# Mutating an antibody Fv against a DUF4440 protein

One glutamate stands out on this bacterial DUF4440 domain-containing protein: it sits on a helix, surrounded by side chains from both VH and VL of the starting antibody. All structures and binding effects described here are model predictions, not experimental findings.

Target: MPKGRIRRWYTALALALAGCAGAPTPDAPFEETLAAHIQAIQNRDLAALEATITADDELVLIFPGGQRTTTREEYLAFHREWFASDTWTMSFERVGVIEGRDFAVAMVRTLYEDVQDGVPVQSRSWLTLTFRNENGRWALFHDQNTRIP

Starting Fv: VH: EVQLQESGPSLVKPSQTLSLTCSVTGDSVTSDFWSWIRKFPGNKLEYMGYIDFYGSTLYHPSLKSRISITRDTSKNQYYLQLNSVTTEDTATYYCASYMGDVWGAGTTVTVSS VL: DIVLTQSPATLSVTPGDSVSLSCRASQSVERYLHWYQQKSHESPRLLIKYASTLESGIPSRFSGSGSGTDFTLSINSVETEDFGMYFCQQFYSAPRTFGGGTKLEIK

This is the structural model for those sequences.
């Protein structure tokens, strides 16, 4: 019994089934919202980023070191400040998508690149992005980063 | 528990470079964002900038031409370098976590002939 | 840069008094404002996050309110350990800036 794989899929499916009452079909395919979210980060476009996140107060962001923020306000405050730096770039490779009616999960491999005092800096991470259908709009509510050594 | 400790000279001559070290214990210097903040005589605080977990920095615009924040993962330390100091750089310098919940004790630096 | 103006500059009170400290921003910072306390010979201590959220370990006599441009730190029944400097800090727009501080001192 592949409990780890079944547990992860079952959790996503259970949430989708529990939330399916009254939710309309999303206005745009999940792939379009995911692409918009990623492009907003690459382009340092906070308004575009905000259009892809939950309207609710709760939004979880987990940094690679285990520190986390738990509100939409914290999420936006971090990205507003991070986007003020103009020396880094971030590349994204989509690894997988699990899409249900009311929830979607994207797993993305990131490559972060910068130059600090003439020295190249690189970092790789797994990025798990969890979206839900908020009255016809795909909206991020959970963002987790895990550093790849 | 995360602890931060500043070290460096207490006296620097004008036009020289101020170099300070923050030693991090209880966490990895690569696991969080780390800040430098200074308090001038007269109790004015200035947020100087930070280094993030990628090693990238954000600096106060007024300091951008002469500030550098770096880190050394093998020593679990991060650093402030401020070039071409004047007497107006006389302050108490603090290292702090990004969220502002952990601060070092501070180190007072006087810039004087 | 967003300017934070704190008032009054000095507030003299007797232990047991209740007080309010003002912080006004030159433009809206929404709720992206922290309050810090700094006692003599100590480093700053985070009191209030995001205008109104009490930091873990901070006594409940401290509270924060406001949004946009007008913020208040309240201390209900000041204790002798509360005397010192109080600073607001905005982190809405880089660079982060601090207010000029309010000195809370014994009358």
């Amino acid at each position: 019994m592949p409990k780890g794989r079944i547990r992860r899929w079952y959790t996503a499916l259970a949430l989708a089934l529990a939330g399916c009452a009254g939710a309309p079909t999303p206005d745009a395919p999940f792939e379009e919202t995911l692409a918009a979210h990623i492009q907003a980060i690459q382009n340092r476009d906070l308004a575009a980023l905000e259009a892809t996140i939950t309207a609710d107060d709760e939004l979880v962001l987990i940094f690679p070191g285990g520190q986390r923020t738990t509100t939409r306000e914290e999420y936006l405050a971090f990205h507003r400040e991070w986007f003020a730096s103009d020396t880094w770039t971030m590349s994204f490779e989509r690894v997988g998508v699990i899409e249900g009616r009311d929830f979607a999960v994207a797993m993305v491999r990131t490559l972060y690149e910068d130059v600090q005092d003439g020295v190249p800096v690189q970092s790789r991470s797994w990025l798990t992005l969890t979206f839900r259908n908020e009255n016809g709009r795909w909206a991020l509510f959970h963002d987790q980063n895990t550093r790849i050594p | 528990e995360v602890q931060l400790q500043e070290s460096g000279p207490s006296l620097v001559k004008p036009s020289q470079t101020l170099s300070l070290t923050c030693s991090v214990t209880g966490d990895s210097v690569t696991s969080d964002f780390w800040s430098w903040i200074r308090k001038f005589p007269g109790n004015k605080l200035e947020y100087m900038g930070y280094i993030d977990f990628y090693g990238s920095t954000l600096y106060h615009p007024s300091l951008k031409s002469r500030i550098s924040i770096t880190r050394d993962t093998s020593k679990n330390q991060y650093y402030l370098q401020l070039n071409s100091v004047t007497t107006e750089d006389t302050a108490t310098y603090y290292c702090a976590s990004y969220m502002g919940d952990v601060w070092g004790a501070g180190t007072t630096v006087t810039v004087s002939s | 840069d967003i300017v934070l103006t704190q008032s009054p500059a000095t507030l003299s009170v007797t232990p047991g008094d209740s007080v309010s400290l003002s912080c006004r921003a030159s433009q809206s910072v929404e709720r992206y404002l922290h309050w810090y306390q700094q006692k003599s010979h100590e480093s700053p201590r985070l009191l209030i996050k995001y205008a109104s959220t009490l930091e873990s370990g901070i006594p409940s006599r401290f509270s924060g309110s406001g949004s946009g441009t007008d913020f208040t730190l309240s201390i209900n029944s000041v204790e002798t350990e509360d005397f010192g400097m109080y600073f607001c800090q905005q982190f809405y727009s880089a660079p982060r800036t601090f207010g000029g501080g309010t000195k809370l001192e014994i009358k």

Numbering is sequential along each chain. Antibody residues are marked VH or VL; unmarked ones, like that glutamate, Glu81, are the target's. Each design mutates the template, the best design so far.

## VH M99W + VL Y50I

What happens with tryptophan in CDR-H3 and isoleucine in CDR-L2?

Result: Computed binding goes up sharply, and this becomes the template. VH Met99 only grazes Glu74, whereas tryptophan lies against Thr69, Glu74 and Ala77. VL Ile50 keeps the tyrosine's contact with Glu73 but leaves Glu74. The broad indole probably covers underused surface, though neither mutation is tested alone.

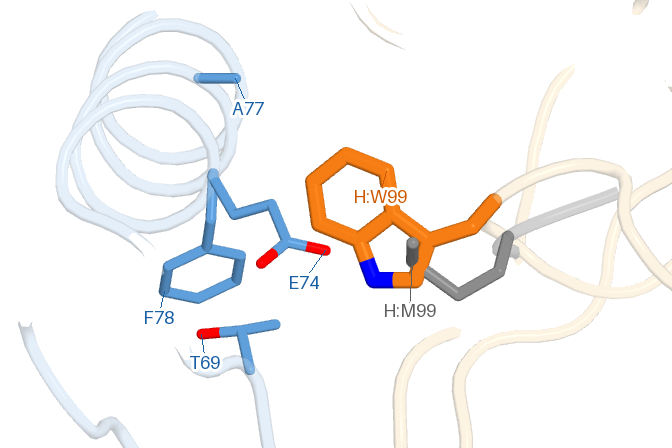
VH M99W beside Thr69, Glu74, Ala77 and Phe78, with the old side chain gray, the new one orange and target residues blue. Here and below, any dashes link polar atoms that lie close in one sampled model; some don't hold up in repeat predictions, and the text doesn't count them.

## VH S56D + VH Y98H

How do aspartate in CDR-H2 and histidine in CDR-H3 fare?

Result: The pair is computed to be highly unfavorable, so the template stays. VH Ser56 hydrogen-bonds to Tyr112 and Asp114, and VH Tyr98 to Glu81. The mutant has no reliable pose; repulsion from Asp114 and histidine's shorter reach are only possibilities.

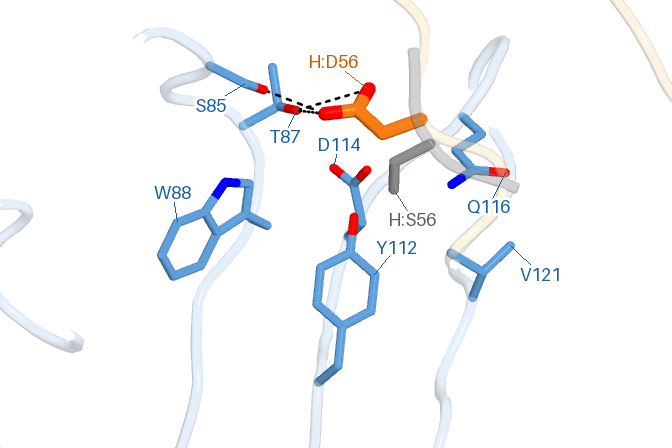
VH S56D near Tyr112, Asp114 and Gln116.

## VH S56V + VL S93G

What about valine in CDR-H2, with glycine in CDR-L3?

Result: This design is predicted to bind much worse and is dropped. VH Val56 touches Asp114 and Val121 but lacks the hydroxyl for serine's hydrogen bonds, a plausible cost. VL Ser93 only brushes Arg80, and glycine makes no lasting contact.

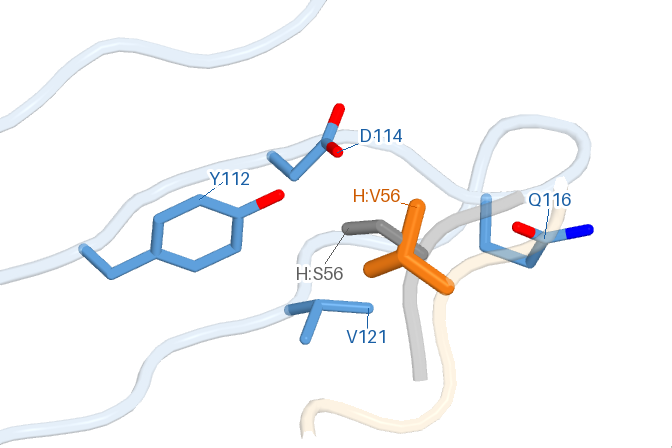
VH S56V among Tyr112, Asp114, Gln116 and Val121.

## VH Y54G + VL Y92F

What follows from trimming tyrosines in CDR-H2 and CDR-L3?

Result: The modelled interface improves, and both mutations are kept. VH Tyr54 rests on Pro64, Tyr112 and Ser123, while glycine hardly meets the target. However, VH Asp52 and VH Phe53 now reach Tyr112, suggesting that removing the ring lets the loop settle differently. VL Phe92 loses a side-chain hydrogen bond to Arg80 but retains the backbone bond and packing.

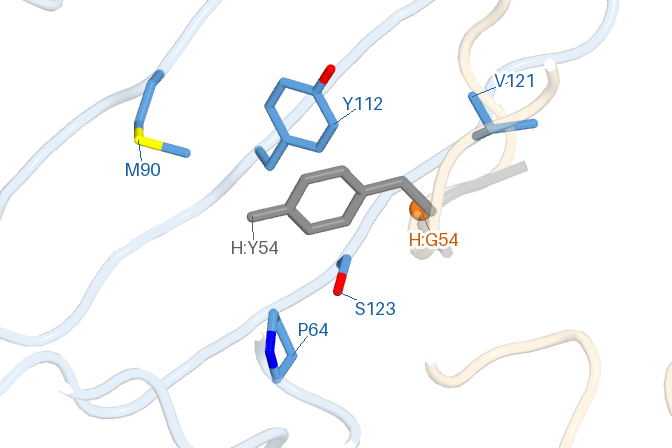
VH Y54G near Pro64, Tyr112 and Ser123.

## VH S31L + VH T57L

Do leucines in CDR-H1 and CDR-H2 change anything?

Result: Computed binding is essentially unchanged, and the template stands. VH Leu31 extends serine's contact with Gly65 to Pro64 and Arg147 and adds a backbone hydrogen bond. VH Leu57 keeps threonine's backbone bond to Ser85 and touches Gln116. Losses elsewhere, including VH Phe53 against Tyr112, may offset these gains.

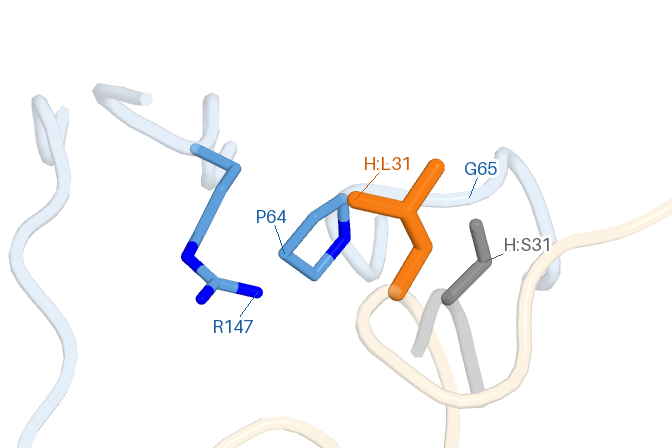
VH S31L beside Pro64, Gly65 and Arg147.

## VH S56L + VL S93F

What if two serines, in CDR-H2 and CDR-L3, become bulky and hydrophobic?

Result: The pair is expected to reduce affinity greatly and is discarded. Leucine cannot reproduce the hydrogen bond from VH Ser56 to Asp114, and phenylalanine adds bulk where VL Ser93 skims Arg80. Crowding is conceivable, but no dependable pose emerges to check it.

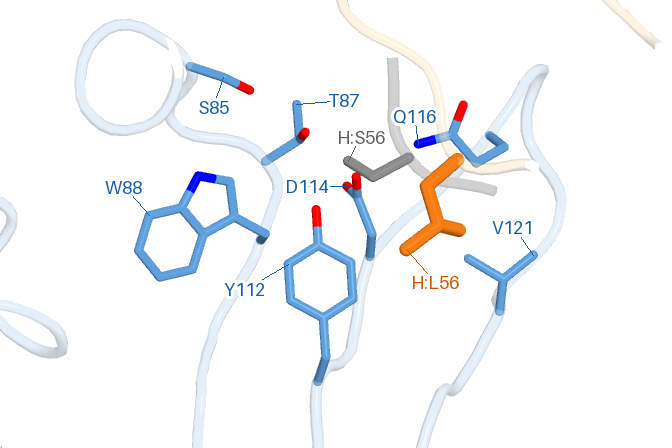
VH S56L near Tyr112, Asp114 and Val121.

## VH T57S + VL I50M

How do serine in CDR-H2 and methionine in CDR-L2 compare with the template?

Result: Computed binding goes down; neither is kept. VH Ser57 trades threonine's backbone bond to Ser85 for hydrogen bonds to Gln116, while VL Met50 meets Glu73 as isoleucine does. The contacts do not clearly explain the decline.

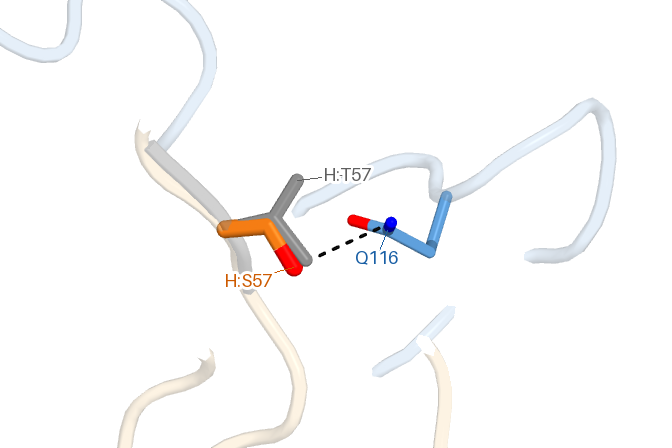
VH T57S beside Gln116.

## VH S31M + VH G54F

What comes of enlarging side chains in CDR-H1 and CDR-H2?

Result: The modelled interface deteriorates, leaving the template in place. VH Met31 makes the same contacts as leucine did. VH Phe54 reaches Trp82, Met90, Tyr112 and Ser123, far more than glycine, but VH Asp52 and VH Phe53 lose Tyr112. A ring here seems to displace useful neighbors.

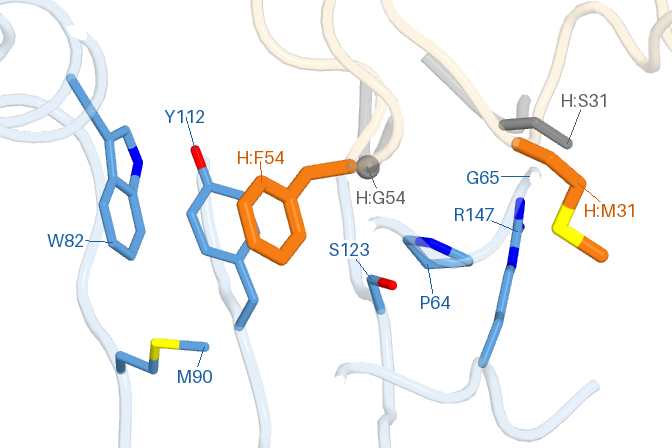
VH S31M + VH G54F with Pro64, Gly65, Trp82, Tyr112 and Arg147.

## VH W99M + VL I50Y

What if these CDR-H3 and CDR-L2 positions revert to their starting residues?

Result: The reversal is predicted to bind far worse and is rejected. VH Trp99 covers Thr69, Glu74, Ala77 and Phe78; methionine again scarcely reaches Glu74. VL Tyr50 regains Glu74, apparently too little to compensate.

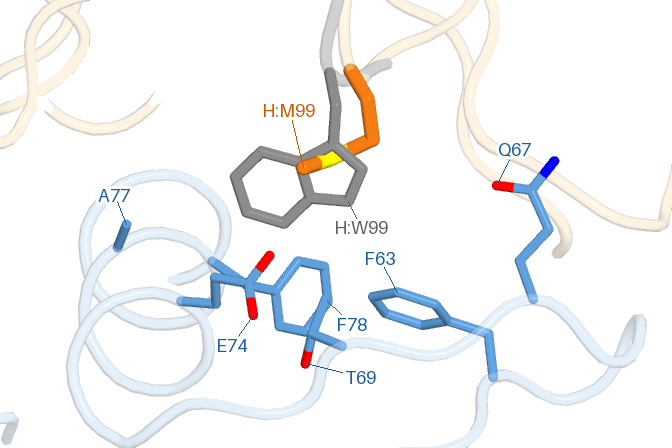
VH W99M near Thr69, Glu74, Ala77 and Phe78.

## VH T30S + VH F33L

What do two smaller side chains in CDR-H1 do?

Result: Together they are expected to enhance affinity, and they join the template. VH Leu33 contacts both Phe63 and Phe78, where phenylalanine met only Phe78, so its branched shape may fit these rings better. VH Ser30, like threonine, stays at the fringe of Arg147. Elsewhere, VH Phe53 gains Trp82 and VL Lys49 forms a salt bridge with Glu74.

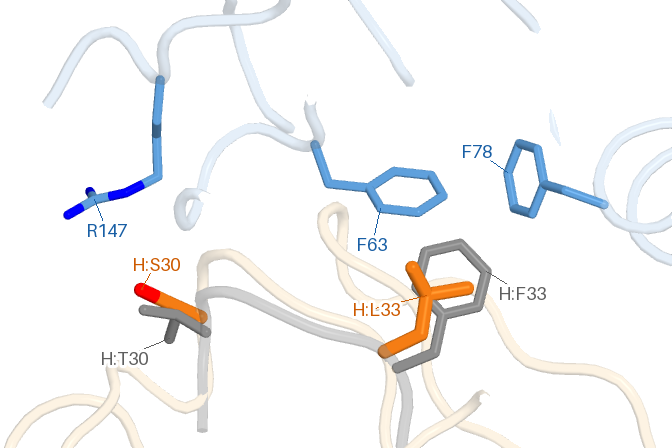
VH T30S + VH F33L with Phe63, Phe78 and Arg147.

## VH D32E + VH S56T

How are conservative swaps in CDR-H1 and CDR-H2 received?

Result: Computed binding goes down steeply, and the template is retained. VH Glu32 keeps aspartate's contact with Gln67 but loses Gly65. VH Thr56 preserves serine's bond to Asp114 and adds one to Tyr112, yet VH Asp52 and VH Phe53 lose packing on Tyr112. Even an extra methyl may disturb this loop, although the glutamate could share responsibility.

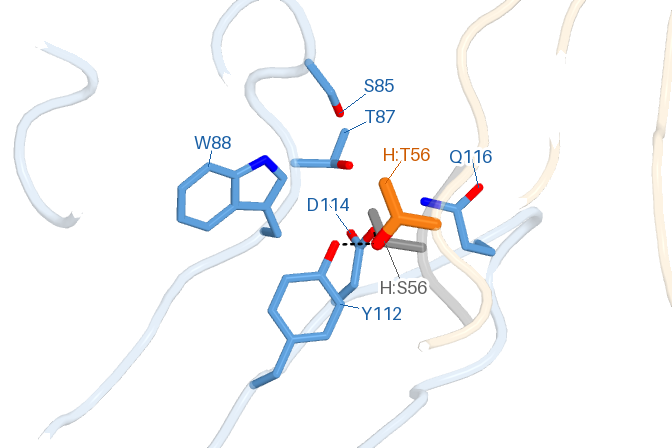
VH S56T near Tyr112, Asp114 and Gln116.

## VH S30T + VH D32G

What does CDR-H1 do with threonine restored and an aspartate removed?

Result: The design is predicted to bind about equally well and is not adopted. VH Gly32 gives up most of aspartate's contact with Gly65 and Gln67, but VH Asp27 and VH Ser31 now hydrogen-bond to Gln67. VH Thr30 bonds through its backbone to Arg147, which serine only approaches. The loop appears to compensate.

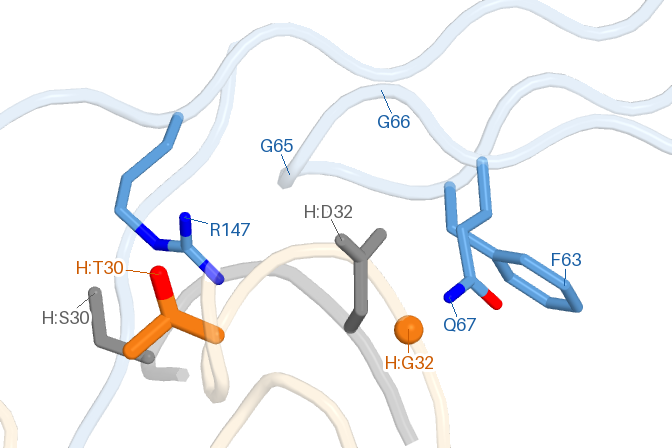
VH S30T + VH D32G with Gly65, Gln67 and Arg147.

## VH F53Y + VH G54D

What happens when the tip of CDR-H2 becomes more polar?

Result: The modelled interface deteriorates markedly, so the template holds. VH Tyr53 keeps Pro64 and gains Phe63 and Arg147, but abandons phenylalanine's contacts with Trp82 and Tyr112. VH Asp54, unlike glycine, hydrogen-bonds to Ser123, while VH Asp52 loses Tyr112. New polar bonds seem a poor exchange for that aromatic packing.

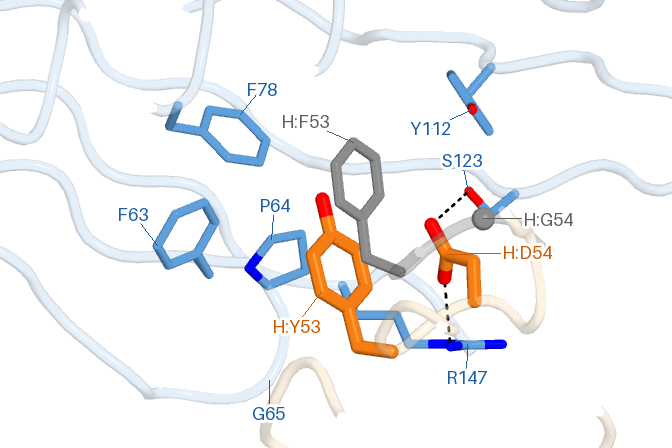
VH F53Y + VH G54D with Phe63, Pro64, Tyr112, Ser123 and Arg147.

## VH D52Q + VH T57W

How does CDR-H2 respond to glutamine and tryptophan?

Result: This combination is computed to be strongly unfavorable and is set aside. VH Asp52 hydrogen-bonds to Trp82 and Tyr112; the longer, neutral glutamine still touches Trp82 but bonds to Ser85 instead. VH Trp57 stays on Gln116 but loses threonine's backbone bond to Ser85, and VH Leu58 leaves Ala84 and Ser85. Either mutation could be shifting the loop.

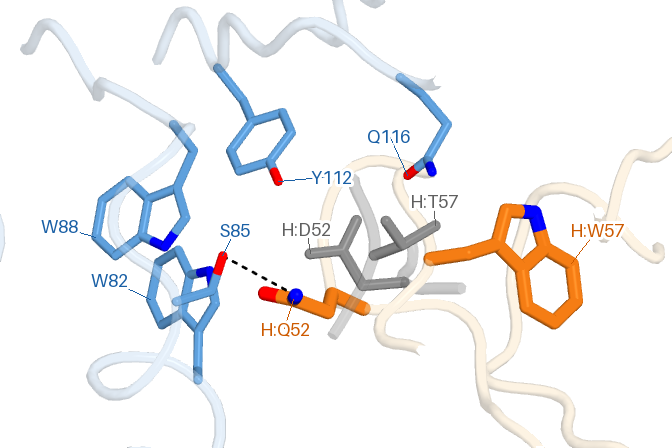
VH D52Q + VH T57W with Trp82, Ser85, Tyr112 and Gln116.

## VH T30S + F33L + Y54G + M99W and VL Y50I + Y92F

The best design carries these mutations and is predicted to bind far better than the starting Fv, with a confidently modelled interface.

Final Fv: VH: EVQLQESGPSLVKPSQTLSLTCSVTGDSVSSDLWSWIRKFPGNKLEYMGYIDFGGSTLYHPSLKSRISITRDTSKNQYYLQLNSVTTEDTATYYCASYWGDVWGAGTTVTVSS VL: DIVLTQSPATLSVTPGDSVSLSCRASQSVERYLHWYQQKSHESPRLLIKIASTLESGIPSRFSGSGSGTDFTLSINSVETEDFGMYFCQQFFSAPRTFGGGTKLEIK

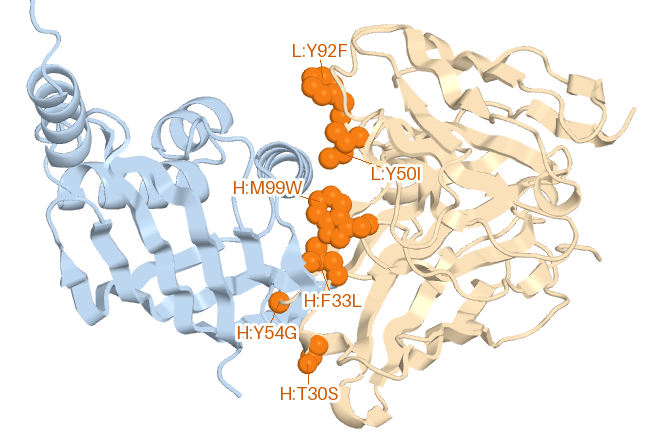
The final complex, with the target pale blue, the Fv pale orange and mutated side chains as orange spheres.

## What does this target want from a binder?

Along the helix, the predictions favor a large aromatic at VH 99, over Glu74 and Phe78, paired with isoleucine at VL 50. Polar partners meet the glutamates: VH Tyr98 and VL Arg96 at Glu81, VL Arg31 at Glu73 and VL Lys49 at Glu74. Hydrophobic VH Leu33 fits against Phe63 and Phe78, and VL Phe92 against Arg80.

Around Trp82, Tyr112 and Asp114, they favor a closely fitted CDR-H2: a short hydrogen-bonding aspartate at VH 52, phenylalanine at VH 53, glycine at VH 54 and serine at VH 56. They disfavor side chains at VH 54, anything larger than serine at VH 56, and extra contacts that pull this loop off Tyr112. Because every mutation was tested with a partner, these single-position preferences remain inferences.